Substitutions in a minibinder against an ASCH domain-containing protein

The target is an ASCH domain-containing protein from candidate division MSBL1.

Target sequence, possibly a single domain: MDRLFVPLKTEPFQWFRSGKKKWELRGISSQFNRDTVVPSRSVELRKGYNGESIWGIVDCVETFGSLESVVDNLDFRAIIPPTETRGGFLSRAKELLSGYDEFIAFRVLIEDKEK

Starting binder sequence: QPPTLAELRRRVFALLARFGPDGDPTPEEQREYERELDELFRRFSPLAGLPEFRQIKKDARNAFATP

The predicted pose of the binder on its target:
């Protein structure tokens, strides 16, 4: 199975690089769903669509019917590290994912830098 | 040549790479991307009956709004 391509804004990319971010959260889509996001699949975390990459593996996968259920079940600081409260996370996530009503979260194990 | 979902995906990716190379487009770049994207979906309108077409359109419109 080819790698899972995960384009990121600069800040989320740096949060993965620093180890503060463990989980990527997306709306369920043609790119991100239970058929494409599977444990042990290689992940390319890329800064934007042309930037540098860091590589990892999908560790575990969870789906959710609401953003409230995400924060009830996952550490929201491991998704959006600057958020300090449940309410702060929900406000930011609802703005960013407003077009979706189903969500997928996957934890990424970053591979050691060899390349 | 009939339009295909694979070609539509390639063209959407090219627009994303052009307007969001580091994933942080300016407001003007975002507006220009949206204009180009709307034109692209008009040109691929023969595929509009496919569920994947609607999903590709939704994902492309939300490409720069991910956490």
């Amino acid at each position: 199975m080819d790698r899972l391509f995960v384009p990121l804004k600069t800040e989320p990319f740096q949060w993965f690089r620093s180890g503060k971010k463990k989980w990527e959260l997306r709306g369920i889509s043609s790119q991100f769903n239970r058929d494409t996001v599977v444990p042990s699949r290689s992940v390319e975390l890329r800064k934007g669509y042309n930037g540098e990459s860091i590589w990892g593996i999908v560790d575990c996968v969870e789906t959710f019917g609401s953003l409230e259920s995400v924060v009830d079940n996952l550490d929201f600081r491991a998704i959006i590290p600057p958020t300090e409260t449940r309410g702060g996370f929900l406000s930011r996530a609802k703005e960013l994912l407003s077009g979706y009503d189903e969500f997928i979260a996957f934890r990424v194990l970053i591979e050691d830098k060899e390349k | 040549q009939p339009p295909t979902l694979a070609e539509l995906r390639r063209r959407v990716f090219a627009l994303l790479a052009r307007f969001g190379p580091d994933g942080d487009p300016t407001p003007e770049e975002q507006r220009e991307y949206e204009r180009e994207l709307d034109e692209l979906f008009r040109r691929f309108s023969p595929l509009a009956g496919l569920p994947e077409f609607r999903q590709i359109k939704k994902d492309a419109r939300n490409a720069f709004a991910t956490p």

All structures and binding effects described here come from computation, and none has been measured.

Trial 1. Problem: Is the binder variant with L16V, A17H, P21L and D59S predicted to bind more strongly than the starting design? Solution: No, it is predicted to be weaker. The substitutions fall in the first helix (16 and 17), the following loop (21) and the third helix (59). Neither design can be placed reliably on the target, so contacts cannot explain the decline. The starting sequence remains the working design.

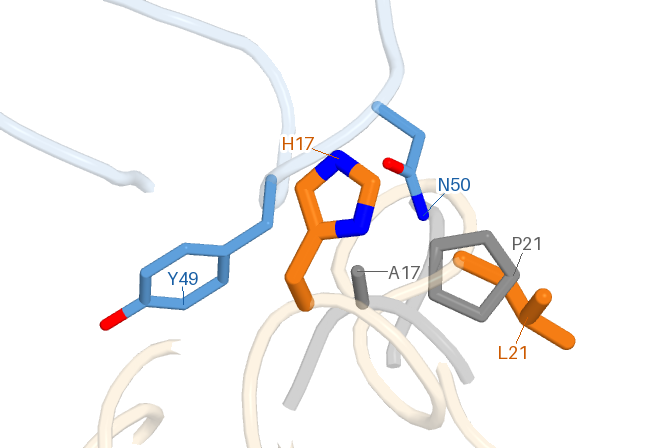
Binder substitutions P21L and A17H with target Y49 and N50, with old side chains in gray, new ones in orange and target residues in blue. Dashes in these pictures mark polar contacts in a single prediction; the description keeps to bonds found in a majority of the models.

Trial 2. Problem: What would you expect A65W to do to the strength of binding, if anything? Solution: Probably nothing, as the prediction is about the same. A large aromatic side chain replaces a methyl group in the binder's C-terminal tail, but the binding arrangement stays uncertain. A65 is kept.

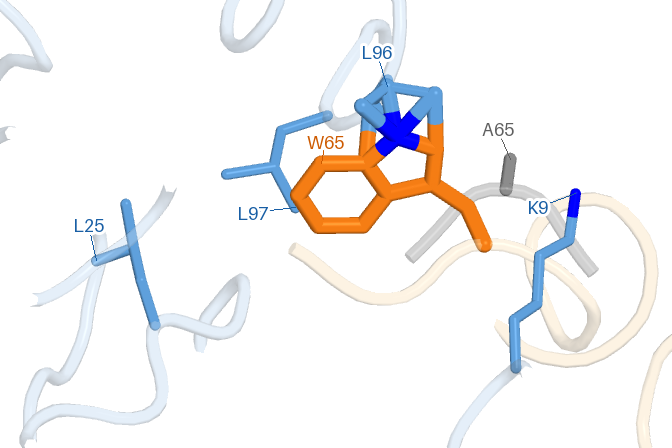
Binder substitution A65W with target K9, L25, L96 and L97.

Trial 3. Problem: Are G20M and T66W together deleterious to predicted binding? Solution: No, they are computed to be highly advantageous, and a defined complex emerges. In the binder's loop, M20 lies against target K9 and Y49 and forms a backbone-to-backbone hydrogen bond with Y49. In the tail, W66 rests on target P7, L8 and R26. Flexible, nonpolar methionine plausibly suits the tyrosine ring and the lysine's hydrocarbon stem, while tryptophan offers a broad packing surface. Neither can be credited alone, and both enter the working design.

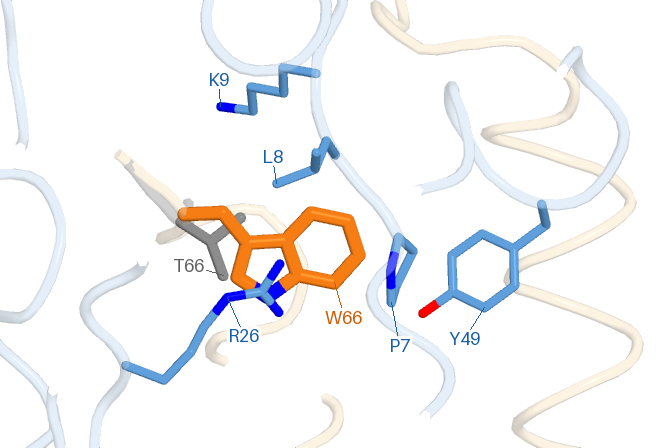
Binder substitution T66W with target P7, L8, K9, R26 and Y49.

Trial 4. Problem: Would a variant with L16Y, A17V, K58A and D59L be expected to outcompete the working design for the target? Solution: No, it is predicted to lose by a wide margin. In the working design's first helix, L16 leans on target Y49, and A17 grazes target Y49 and N50. In its third helix, K58 hydrogen-bonds to the backbone of target G99 and contacts target Y100, while D59 hydrogen-bonds to target S30 and Y100. The variant has no dependable placement. Losing those polar groups may be responsible, as may crowding at position 16, and all four substitutions are dropped.

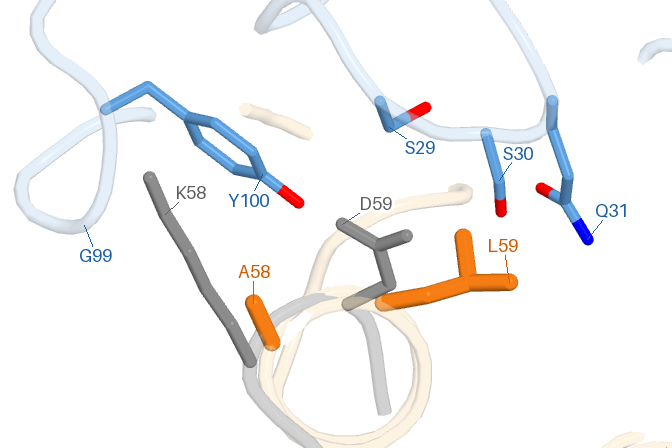
Binder substitutions D59L and K58A, laid onto the earlier design's pose, with target S29, S30, Q31, G99 and Y100.

Trial 5. Problem: What is your best estimate of whether D59H strengthens, weakens or preserves binding? Solution: It weakens binding greatly, by the computed estimate. Binder D59 sits against target S29 and hydrogen-bonds to target Y100 and to both the backbone and side chain of target S30. With histidine, the complex is no longer well defined. A compact carboxylate can accept hydrogen bonds from several donors at once, an arrangement that an imidazole ring probably cannot copy. D59 stays.

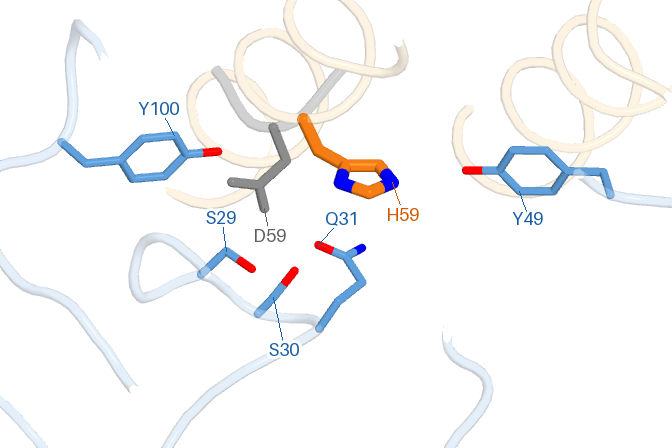
Binder substitution D59H with target S29, S30, Q31, Y49 and Y100.

Trial 6. Problem: Is the D24Y variant a stronger binder in the model? Solution: No, it is modelled as much weaker. Binder loop residue D24 nestles against target T10, a helix residue, and hydrogen-bonds to its backbone and hydroxyl group. The tyrosine variant finds no reliable position, suggesting that a long aromatic side chain cannot reproduce these close polar contacts. The working design keeps D24.

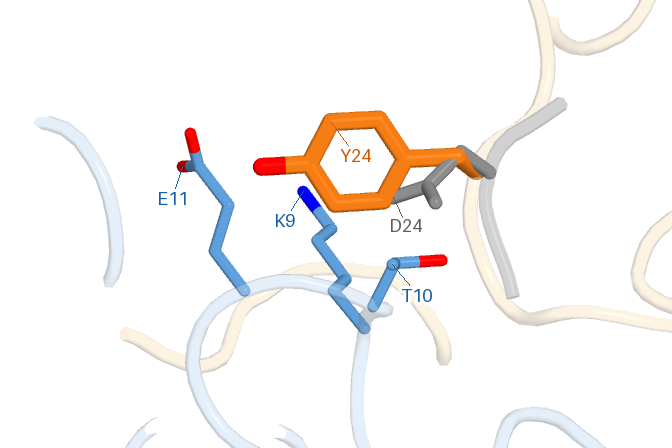
Binder substitution D24Y with target K9, T10 and E11.

Trial 7. Problem: What effect on binding, if any, would you expect from P21Y, D24I, D59Y and F64V? Solution: Probably a severe weakening, according to the prediction. Beforehand, the backbone of binder P21 hydrogen-bonds to that of target Y49, N50 and G51, and the backbone of binder F64 bonds to target K9. Afterward, no contacts can be trusted. Both aspartates have already proved sensitive individually, so their loss could account for the result without any harm from P21Y or F64V. None is carried forward.

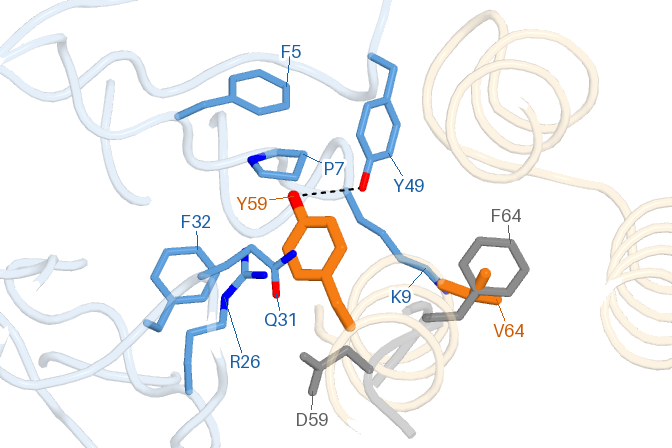
Binder substitutions D59Y and F64V with target F5, P7, K9, R26, Q31, F32 and Y49.

Trial 8. Problem: Is F13H deleterious to modelled binding? Solution: No, it is predicted to be roughly neutral. F13, in the binder's first helix, touches the aromatic target residues F5 and Y49, whereas H13 touches only Y49. A smaller, more polar ring apparently suffices, and the contact with target F5 seems dispensable. With no clear gain, the working design retains F13.

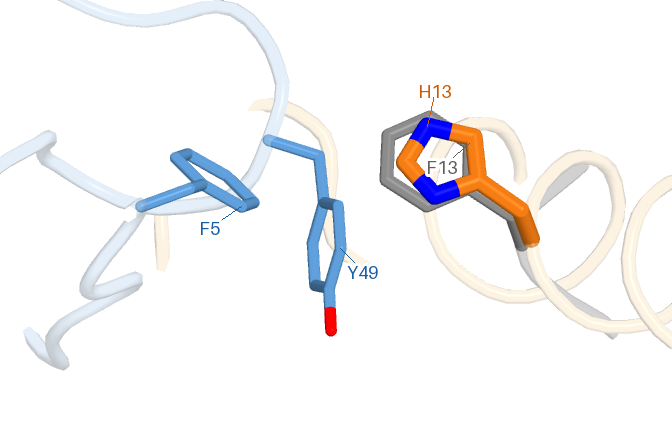
Binder substitution F13H with target F5 and Y49.

Trial 9. Problem: Would you expect the D59I variant to outcompete the working design? Solution: No, the prediction has it losing heavily. Isoleucine's side chain cannot make the hydrogen bonds that binder D59 forms with target S30 and Y100, and the variant lacks a settled binding mode. Since histidine also fares poorly, this site seems to favor aspartate's particular size and polarity. D59 is retained.

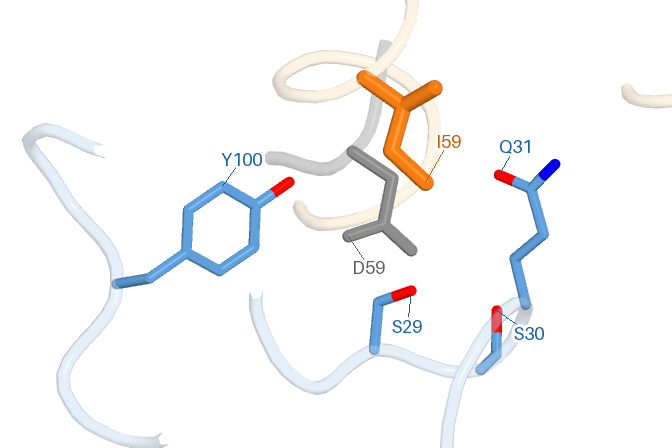
Binder substitution D59I with target S29, S30, Q31 and Y100.

Trial 10. Problem: By your best estimate, does D24G strengthen, weaken or preserve binding? Solution: It weakens binding sharply, by this prediction. Glycine removes the side chain that hydrogen-bonds to target T10, and the binder's placement becomes uncertain. Bulk alone cannot explain both this result and D24Y, so the likelier common cause is loss of the carboxylate. The substitution is discarded.

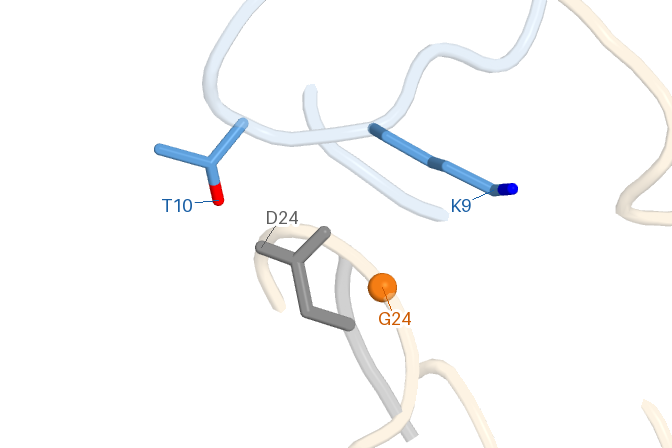
Binder substitution D24G with target K9 and T10.

Trial 11. Problem: Is the variant with L16I and P21L predicted to be a stronger binder? Solution: No, it is predicted to be far weaker. Binder L16 contacts target Y49, and binder P21 makes backbone hydrogen bonds with target Y49 through G51, but the variant yields no trustworthy complex. Proline may hold the loop in a suitable shape, and β-branched isoleucine may fit the helix less well than leucine. These effects cannot be separated here, and neither substitution is kept.

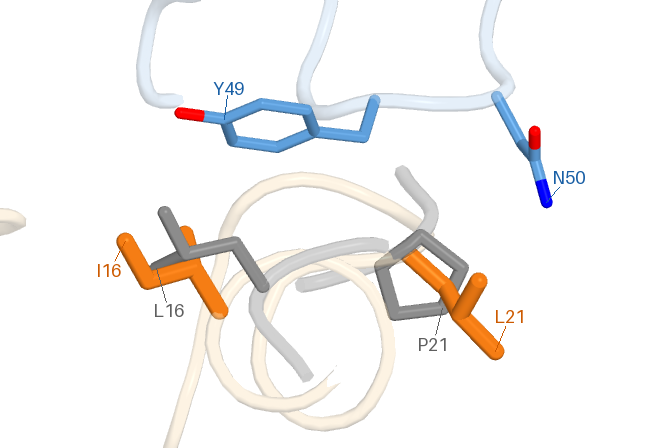
Binder substitutions P21L and L16I with target Y49 and N50.

Trial 12. Problem: What would you expect P25L, A48S, W66T and P67I to do to binding, if anything? Solution: Probably strengthen it, and the computed gain is large. At the binder's C-terminus, P67 touches target L25 and I80, while I67 also reaches target helix residues I79, A93 and L97. Isoleucine plausibly fills this hydrophobic patch better. Binder position 66 returns to threonine, keeping contact with target R26 but giving up target P7 and L8, so tryptophan is not essential in this setting. Binder positions 25 (loop) and 48 (second helix) make no lasting target contact before or after. Elsewhere, the backbones of binder D22 and G23 gain hydrogen bonds to target K47 and T10, respectively. P67I is an appealing explanation, but it is not tested alone. All four substitutions join the working design.

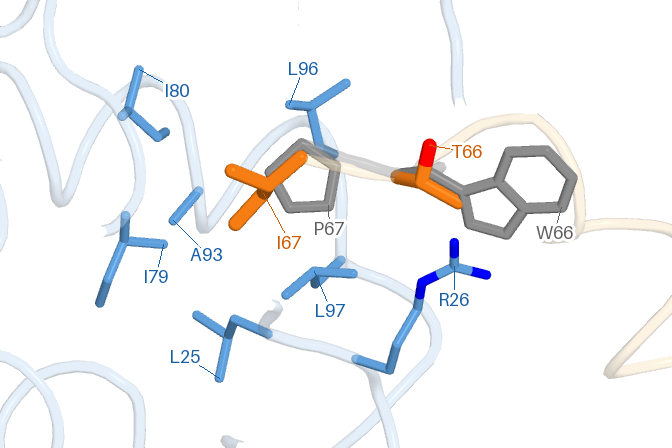
Binder substitutions P67I and W66T with target L25, R26, I79, I80, A93, L96 and L97.

Trial 13. Problem: Is D24Y deleterious to predicted binding in this new working design? Solution: Yes, it is computed to be strongly deleterious. This time the complex stays defined: binder Y24 only brushes target T10, without the hydrogen bond that D24 makes. Binder D22 also loses its backbone bond to target K47, and a new one from binder I67 to target K21 apparently does not compensate. This supports the idea that D24 anchors the surrounding loop, and it stays.

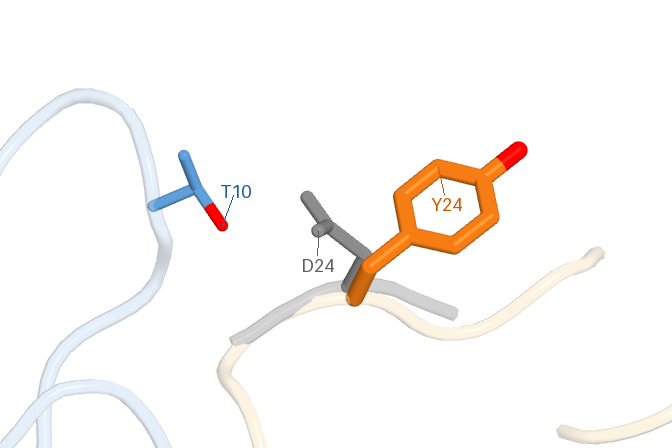
Binder substitution D24Y with target T10.

Trial 14. Problem: Would a variant with D24Y and D59F be expected to outcompete the working design? Solution: No, in the model it would lose badly. The substitutions remove the carboxylates that bond to target T10 and to target S30 and Y100, and no clear binding arrangement remains. D24Y is already damaging alone, so the share due to D59F is unknown, although a phenyl ring is an unlikely match for those hydroxyl groups. Both are rejected.

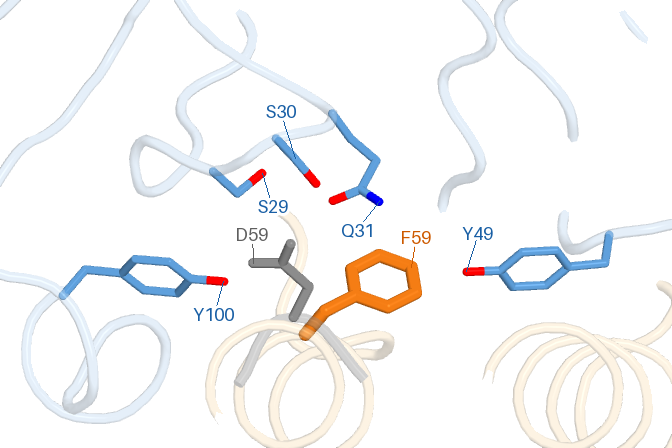
Binder substitution D59F with target S29, S30, Q31, Y49 and Y100.

Trial 15. Problem: Would you estimate that T4S, M20D, Q30K and T66S together strengthen, weaken or preserve binding? Solution: They weaken it greatly, by the computed estimate. Binder T4 and Q30 have no persistent target contacts, whereas M20 lies against target K9 and Y49, and T66 against target R26. The variant cannot be positioned with confidence. Trading methionine's long nonpolar chain for a short charged one is a plausible cause, even with a target lysine nearby, but the other substitutions may contribute. The working design is unchanged.

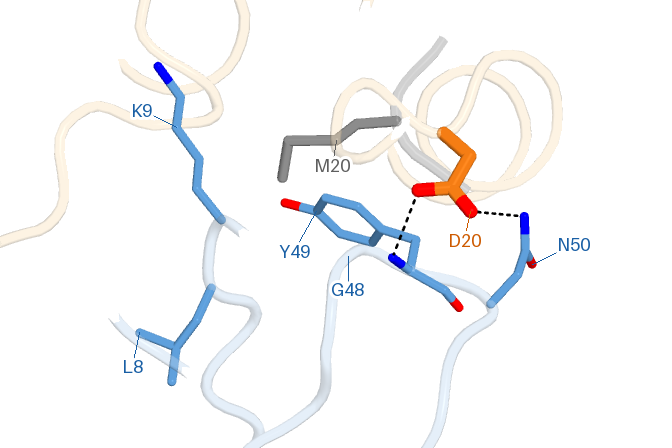
Binder substitution M20D with target L8, K9, G48, Y49 and N50.

Trial 16. Problem: Is the variant with L16N and Q55L modelled as a stronger binder? Solution: No, it is predicted to be weaker. Binder N16 keeps leucine's contact with target Y49 and adds a hydrogen bond to it. In the binder's third helix, L55 settles against target S30, where Q55 only skims target S29 and S30. Binder M20 exchanges target K9 for G48, and binder K58 and D59 gain contacts with target Y100 and S30, respectively. The added contacts do not explain the decline, which might reflect the cost of burying a polar amide or the altered packing of M20. Neither substitution is adopted.

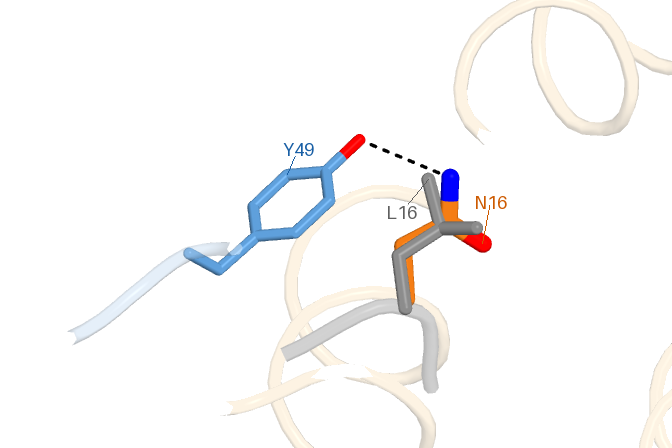
Binder substitution L16N with target Y49.

Trial 17. Problem: What, if anything, would you expect Q30L to do to binding strength? Solution: Probably strengthen it, as the prediction improves. Position 30, in the binder's second helix, has no sustained target contact as either residue. Elsewhere, binder D59 gains contact with target Q31, and the backbone of binder T66 gains hydrogen bonds to target K9 and L96. Binder K58 and I67 lose their packing against target Y100 and L25, respectively. Leucine may stabilize the helix or adjust the binder's own packing, though the contacts do not establish a mechanism. Q30L is carried forward.

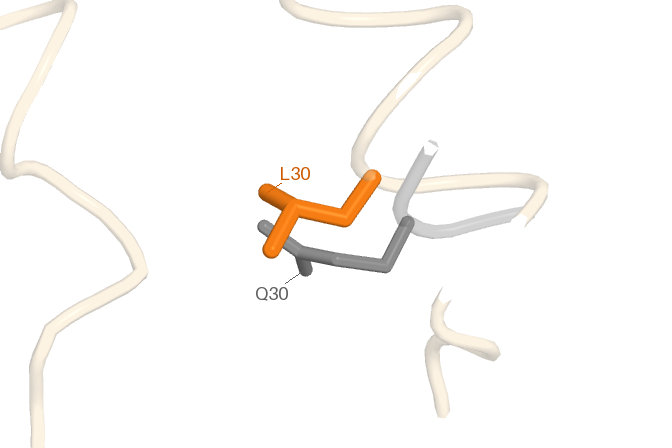
Binder substitution Q30L, with no target residue close enough to be drawn.

The best design overall carries G20M, P25L, Q30L, A48S and P67I. It has a confidently modelled interface and is predicted to bind far better than the starting design.

Final binder sequence: QPPTLAELRRRVFALLARFMPDGDLTPEELREYERELDELFRRFSPLSGLPEFRQIKKDARNAFATI

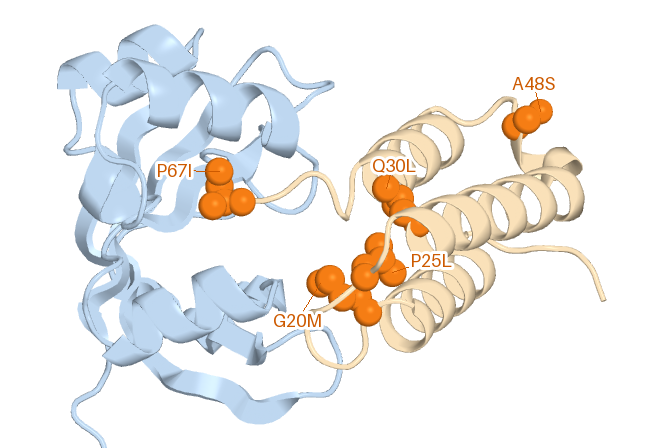
The whole final complex, with the target in pale blue, the binder in pale orange and side chains that differ from the start as orange spheres.

Against this target, the predictions most clearly favor aspartate at binder positions 24 and 59. In the final complex, D24 hydrogen-bonds to target T10, while D59 bonds to target S30 and rests against target Q31. Every variant that replaces either one is predicted to bind less well.

Around target Y49, the predictions favor leucine at binder position 16, methionine at 20 and a ring at 13, where phenylalanine and histidine do about equally well. They also favor keeping the binder's P21, D22 and G23 loop, whose backbone bonds to target T10, K47 and Y49 through G51. At the other end of the binder, N62, F64 and T66 supply backbone hydrogen bonds to target Y100, K9 and L96, and a branched hydrophobic residue at 67 suits target I80, A93 and L97. The preferences at binder positions 16, 20, 21 and 67 rest on combined substitutions and are less certain. Leucine at binder position 30 helps on its own, apparently indirectly.

The predictions argue against replacing either aspartate, putting short polar side chains at binder positions 16 or 20, or removing the proline at 21. They also caution against assuming that an added hydrogen bond makes a better design.